Editing a minibinder against a type 11 methyltransferase

A phenylalanine, the second of two in a row on a short helical stretch, marked the site studied here on a type 11 methyltransferase from Methanobacteriaceae. The binder was a 69-residue miniprotein with three helices. All structures and binding outcomes below were predicted by computer, and none was measured.

Target sequence: MLKVKKGKEKEKKKADKNSQSVDTMLIDGAHAPIYPLIAHQIISKLHITEGVAIDVGAGPASLSVAMARLSDLKIYAMDISAEVIQIAQESMEKEGLENRIKLVHGDVHQMPFPHDFADLVFSRGSMFFWKDLPTAFREIYRVLKPGGSAYVGGGFGSAEVKEKVKPQFERDPPNSIPKIPIDTLEKAVLKAGINDYTLINDDSGLWVLFKKRNQISI

Starting binder: MSAEKLIELVLKVFEQLFERLRGKGLAKKLEKEMKKVKKELEKLAAKGADPAGFYFYVSMAVYYADVDD

Each candidate carried a single edit to the template, meaning the best design so far, and was compared with it. The starting binder served as the first template, although it could not be placed on the target with confidence.

The first candidate changed Phe18 to Tyr in the binder's first helix, where no contacts could yet be assigned. Upon this edit, the complex was predicted to form less readily. The placement stayed uncertain, so the cost of the added hydroxyl had no visible explanation. The template kept Phe18.

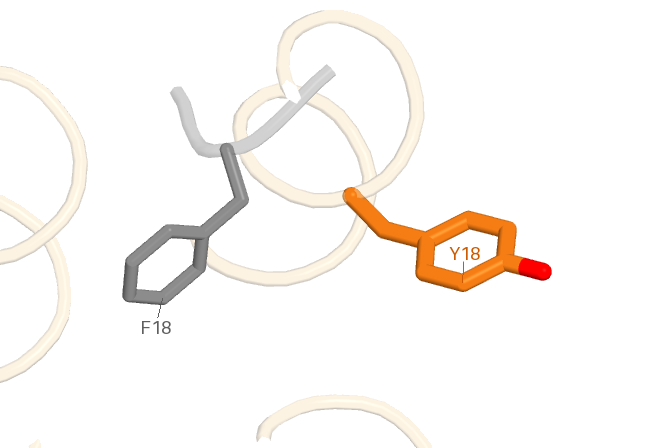
Phe18 to Tyr, with the old binder overlaid on the new pose, the old side chain gray and the new one orange; target residues, blue in these close-ups, are too distant to appear here. The close-ups each come from a single predicted structure, whose polar contacts are dashed; the text follows the consensus of the predictions, so the two can differ.

Next came Tyr55 to Lys in the third helix, again with no known partners. Set against the template, this variant was a weaker predicted binder and was dropped. It had no reliable pose either, leaving only the general point that a flexible, charged chain replaces an aromatic ring poorly wherever a surface needs covering.

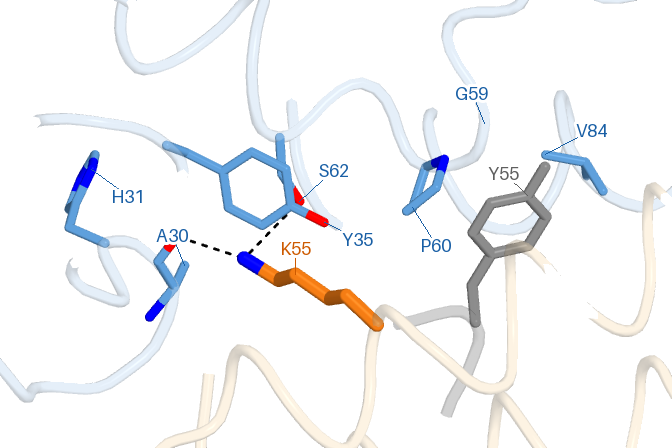
Tyr55 to Lys, with target residues including Tyr35, Gly59, Pro60 and Val84.

Leu44 to Asp altered the second helix, whose contacts were equally unknown. What this edit did, basically, was reduce predicted binding, so Leu44 stayed. No dependable pose emerged. Aspartate is a poor helix former and costly to bury, and either property might have mattered.

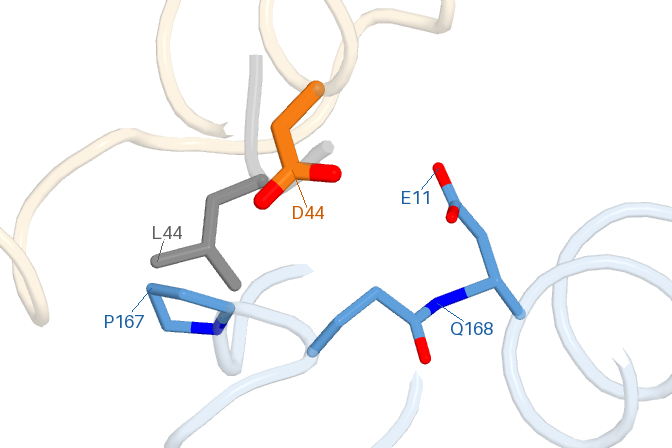
Leu44 to Asp, overlaid on the new pose, with target Glu11, Pro167 and Gln168.

Phe56 to Gly removed a third-helix side chain with no established contacts. Relative to the template, the variant lowered predicted binding and was discarded. Its position on the target was still unresolved, but glycine offers no side chain for packing and tends to loosen a helix.

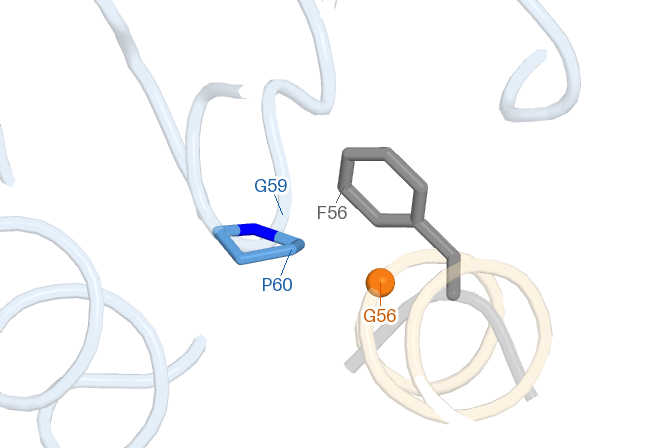
Phe56 to Gly, overlaid on the new pose, with target Gly59 and Pro60.

Arg22 to Tyr changed a first-helix residue whose partners were likewise undefined. With this edit, the binder appeared in the prediction to bind far more tightly. A credible pose emerged, with Tyr22 lying against the target's loop residues Ile177 and Pro178. A flat ring probably suited these nonpolar side chains better than a mobile, charged arginine had. This candidate became the template.

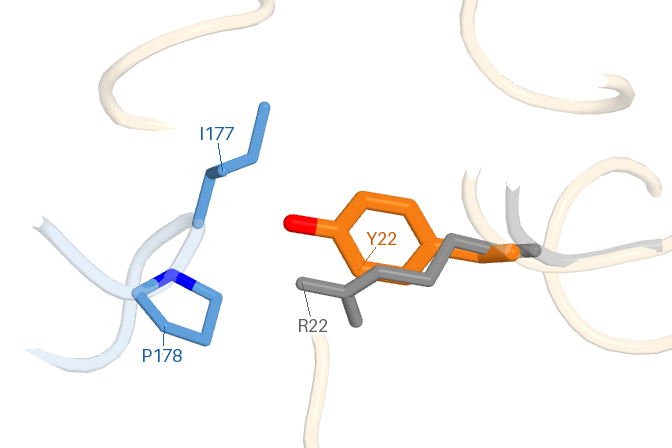
Arg22 to Tyr, overlaid on the new pose, with target Ile177 and Pro178.

Phe56 to Leu revisited a residue that now rested against the target's Met25, Ile34 and Val165. Upon this edit, the modelled complex formed less readily. The binder shifted, Leu56 met target Leu26 and Tyr35 instead, and binder Tyr22 lost its hold on Ile177. Since glycine had also fared worse, this position seemed to need the bulk of a ring, and Phe56 was retained.

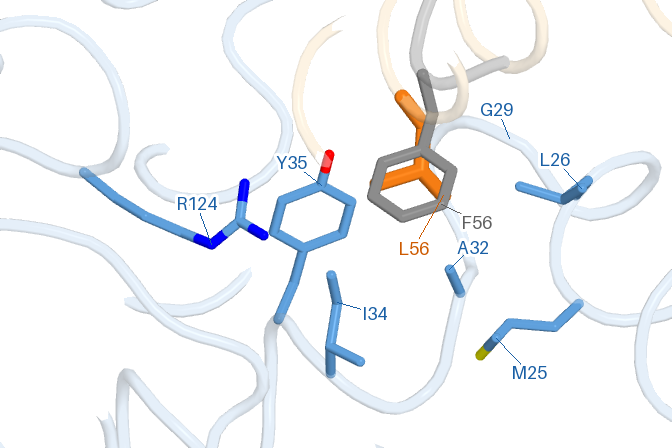
Phe56 to Leu, with target residues including Met25, Leu26, Ile34 and Tyr35.

Asp50 to Ser edited the loop before the third helix, where the aspartate formed a salt bridge with the target's Lys94. The variant, set against the template, was a much stronger predicted binder. Ser50 only brushed target Leu26, Ile27 and Gly29, but the binder's Met1, Val10 and Gln16 gained contacts with Glu90, Ile87 and Ser81, respectively, while some others were lost. A small neutral residue may have let the binder settle better beside this largely nonpolar stretch, outweighing the salt bridge. The edit was carried forward.

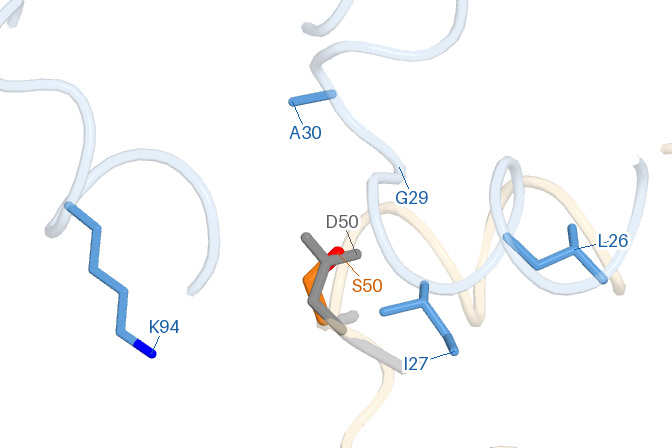
Asp50 to Ser, with target Leu26, Ile27, Gly29, Ala30 and Lys94.

Glu40 to Lys reversed a charge in the second helix, at a residue with no lasting target contact. In essence, this cut predicted binding sharply. Lys40 found no stable partner either, yet binder Gln16 lost its hydrogen bonds to target Ser81 and Glu83, and binder Arg20 left Phe129. The local contacts did not explain these distant losses. Glu40 stayed.

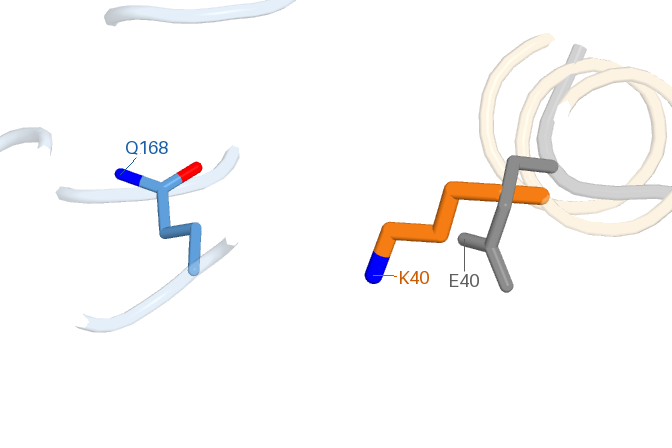
Glu40 to Lys, with target Gln168.

Leu9 to Phe enlarged a first-helix residue that lay against Glu83, Gln86 and Ile87 on a target helix. What the variant did to predicted binding was reduce it greatly. Phe9 retained only Glu83, the pose moved, and the binder's Met1, Val10 and Lys12 lost contacts along the same helix. The rigid ring probably fitted poorly between the two helices, and it was not kept.

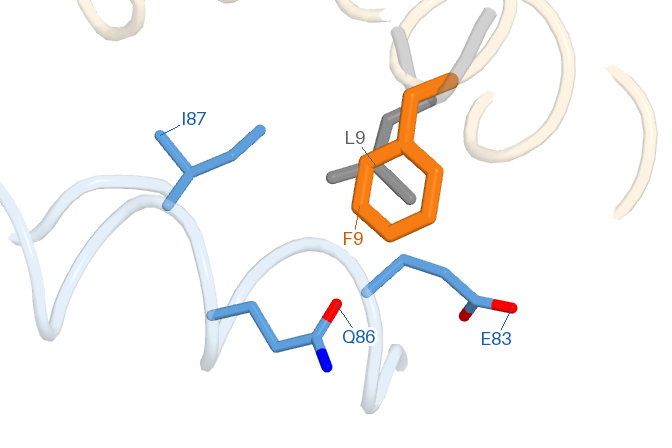
Leu9 to Phe, with target Glu83, Gln86 and Ile87.

Tyr63 to Val shortened a third-helix residue that then only grazed the target's Ile177 and Lys179. With this edit, the binder was expected to bind much less tightly. Val63 packed against target Phe129 and Ile177, but in a displaced pose lacking the Gln16 hydrogen bonds. The tyrosine may have acted as a spacer, or valine's branched side chain may have strained the helix. The template was unchanged.

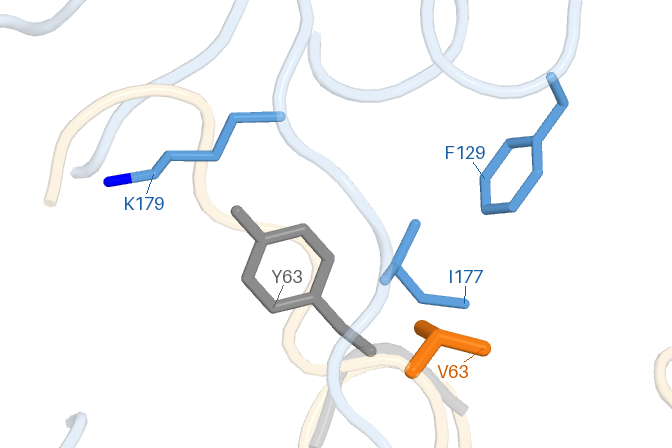
Tyr63 to Val, with target Phe129, Ile177 and Lys179.

Leu44 to Phe replaced a residue now seen resting on the target's Leu26. Upon this edit, the complex was predicted to form far less readily. Phe44 reached target Val22 and Asp23 as well as Leu26, but the binder moved and Gln16 again lost its hydrogen bonds. The ring's extra bulk probably disturbed the wider fit. Leucine, also preferred to aspartate earlier, remained.

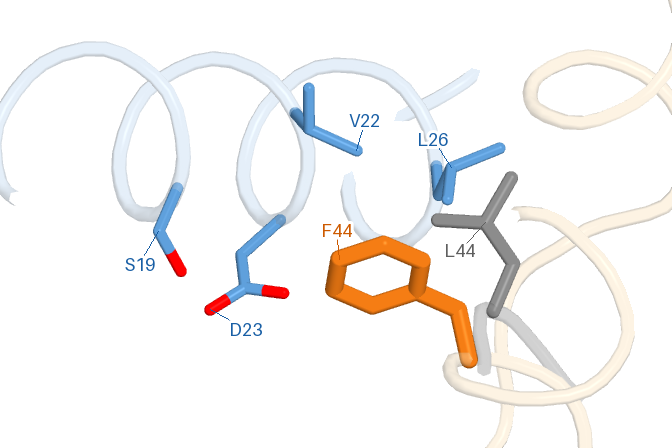
Leu44 to Phe, with target Ser19, Val22, Asp23 and Leu26.

Leu21 to Trp changed the first-helix residue that sat against the target's paired Phe128 and Phe129. Compared with the template, this variant was a far weaker predicted binder. Trp21 kept Phe129 and reached Pro178 but gave up Phe128, while binder Arg20 and Gln16 lost contacts. The indole was plausibly too large to nestle against both rings, so Leu21 stayed.

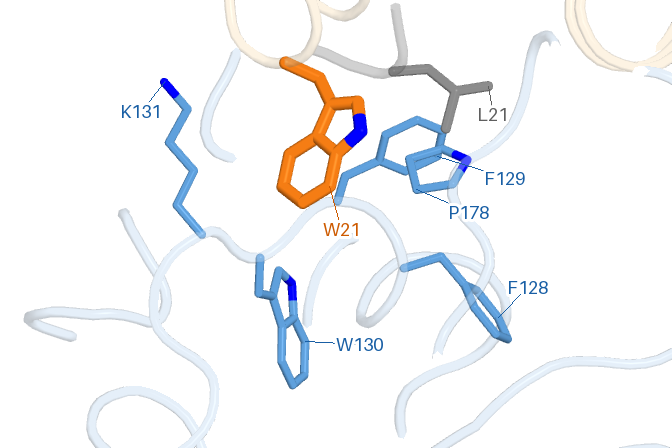
Leu21 to Trp, overlaid on the new pose, with target residues including Phe128, Phe129 and Pro178.

Val10 to Ala trimmed a first-helix residue that packed against the target's Ile87. The edit's effect, basically, was to boost predicted binding. Ala10 scarcely reached Ile87, and no other contacts changed, so the contacts offered no explanation. Alanine favors helices more than valine does and might also have eased crowding. This candidate became the template.

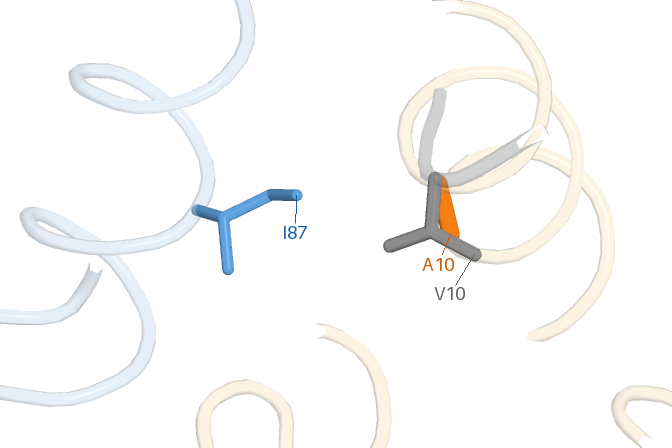
Val10 to Ala, with target Ile87.

Lys47 to Pro altered a second-helix residue that lay against the target's Asp23 and formed a salt bridge with it. Relative to the template, the variant reduced predicted binding severely. Pro47 had no persistent contact, the pose changed, and the binder's Phe56, Met60 and Tyr64 lost target Leu26, Phe169 and Glu170, respectively. Proline removed the charge and, lacking a backbone NH, probably distorted the helix; the two effects could not be separated. Lys47 was kept.

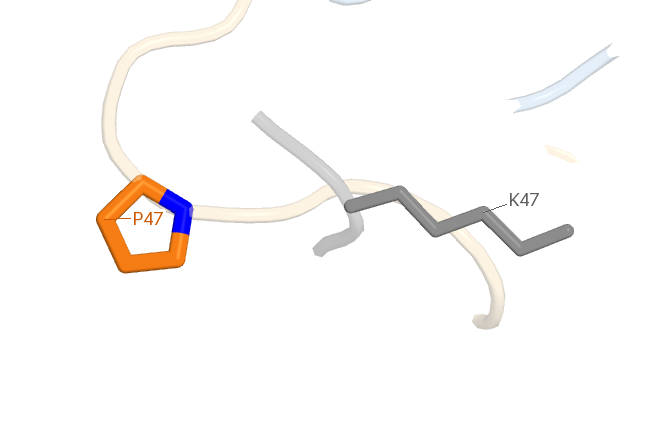
Lys47 to Pro, overlaid on the new pose, with no target residue near enough to draw.

Leu9 to Lys returned to the binder position facing target Glu83, Gln86 and Ile87. With this edit, the binder appeared in the model to bind less tightly. Lys9 hydrogen-bonded to Gln86 and still touched Ile87, but made no salt bridge with Glu83, and binder Tyr64 lost Lys166 and Glu170. Together with the phenylalanine result, this suggested a preference for a medium-sized aliphatic side chain. Leu9 stayed.

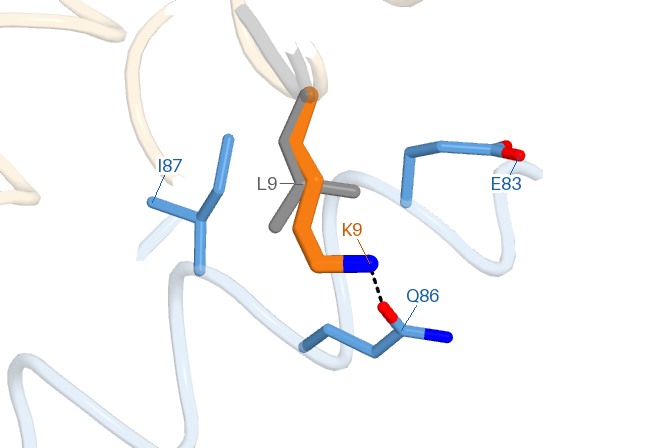
Leu9 to Lys, with target Glu83, Gln86 and Ile87.

Tyr55 to Trp enlarged a ring now seen covering the target's Gly59, Pro60 and Val84. Upon this edit, the computed complex formed much less readily. Trp55 had the same partners, though binder Pro51 moved from target Ser91 to Lys94 and Tyr64 lost Glu170. These changes hardly explained so large a drop. With lysine also disfavored, tyrosine may simply have matched the flat surface of the glycine and proline best, and it was retained.

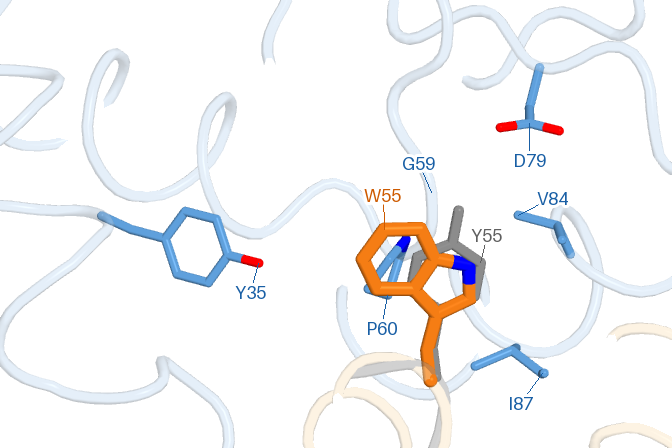
Tyr55 to Trp, with target residues including Gly59, Pro60 and Val84.

Ser50 to Asp restored the original loop residue in place of a serine that skimmed the target from Leu26 to Gly29. Against the template, the variant was a much weaker predicted binder and was set aside. Asp50 just reached Leu26, without regaining its salt bridge, and binder Leu9 and Val13 lost contacts with the target helix bearing Glu83. Both directions of this swap thus favored serine, perhaps because a carboxylate was unwelcome near nonpolar residues and the target's acidic Asp28.

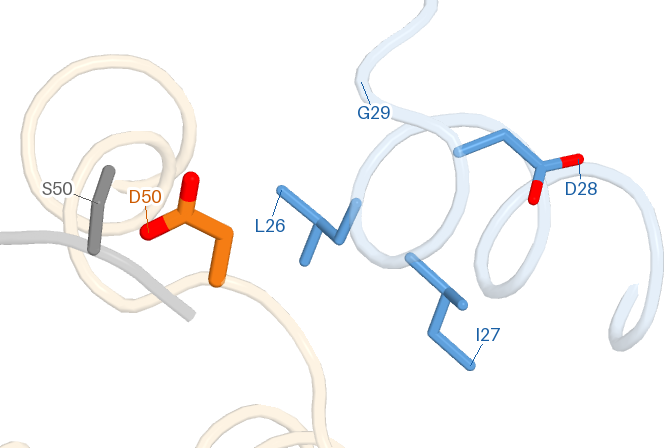
Ser50 to Asp, with target Leu26, Ile27, Asp28 and Gly29.

Leu17 to Phe changed a first-helix residue in contact with the target's Phe129. What this did, basically, was leave predicted binding about where it was. Phe17 packed against the same ring, and elsewhere gains such as binder Tyr22 on target Pro174 accompanied losses such as Lys47 on Asp23. Either nonpolar side chain apparently served here, and the template kept Leu17.

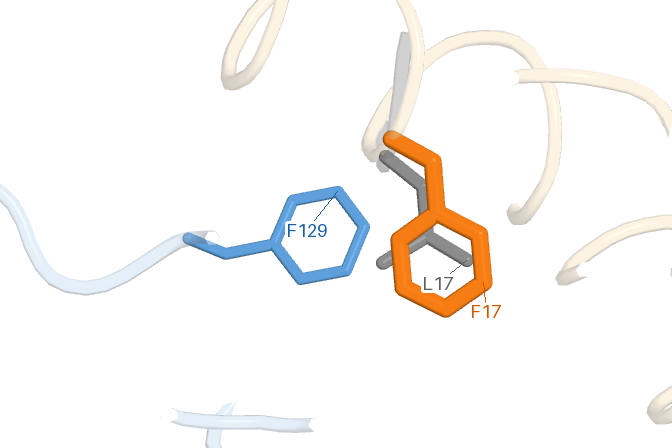
Leu17 to Phe, with target Phe129.

The best design overall combined Arg22 to Tyr, Asp50 to Ser and Val10 to Ala. It was predicted to bind far better than the starting binder, with a confidently modelled interface.

Final binder: MSAEKLIELALKVFEQLFERLYGKGLAKKLEKEMKKVKKELEKLAAKGASPAGFYFYVSMAVYYADVDD

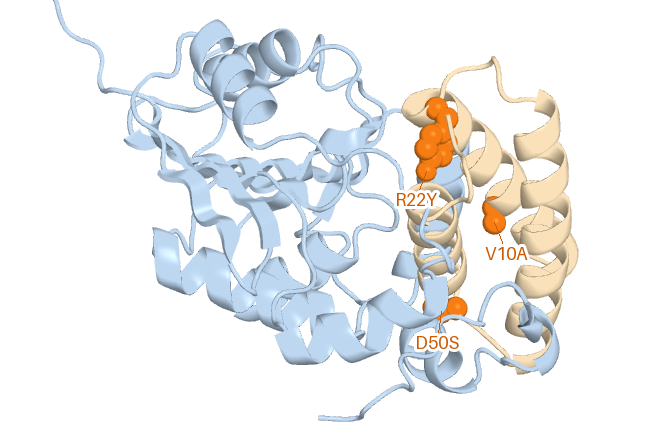
The final complex, with the target pale blue, the binder pale orange and the side chains that differ from the start as orange spheres.

For this target, the predictions favored broad nonpolar coverage by side chains of the right size. The binder's Leu17, Arg20, Leu21 and Val62 gathered around target Phe129, with leucine preferred to tryptophan at 21 and phenylalanine tolerated at 17. Binder Tyr22 and Tyr63 covered target Ile177, and Tyr55 lay on Gly59 and Pro60. Binder Phe56 filled the patch formed by Leu26, Ile34, Val165 and Phe169, flanked by Tyr57, Met60 and Tyr64, which were never edited. Leucine was the preferred choice at binder positions 9 and 44, against target Ile87 and Leu26, and small residues did best at 10 and 50.

Polar contacts completed the modelled interface, with binder Gln16 bonding to target Ser81 and Glu83, Lys47 pairing with Asp23, and Glu33 with Arg171. The Gln16 bonds vanished in several of the poorest candidates, although that position was never tested directly. The predictions argued against larger rings at binder positions 9, 21, 44 and 55, smaller side chains at 56 and 63, lysine at 9, 40 or 55, aspartate at 44 or 50, proline at 47 and tyrosine at 18. They favored preserving the fit of the whole binder over adding contacts at any single residue.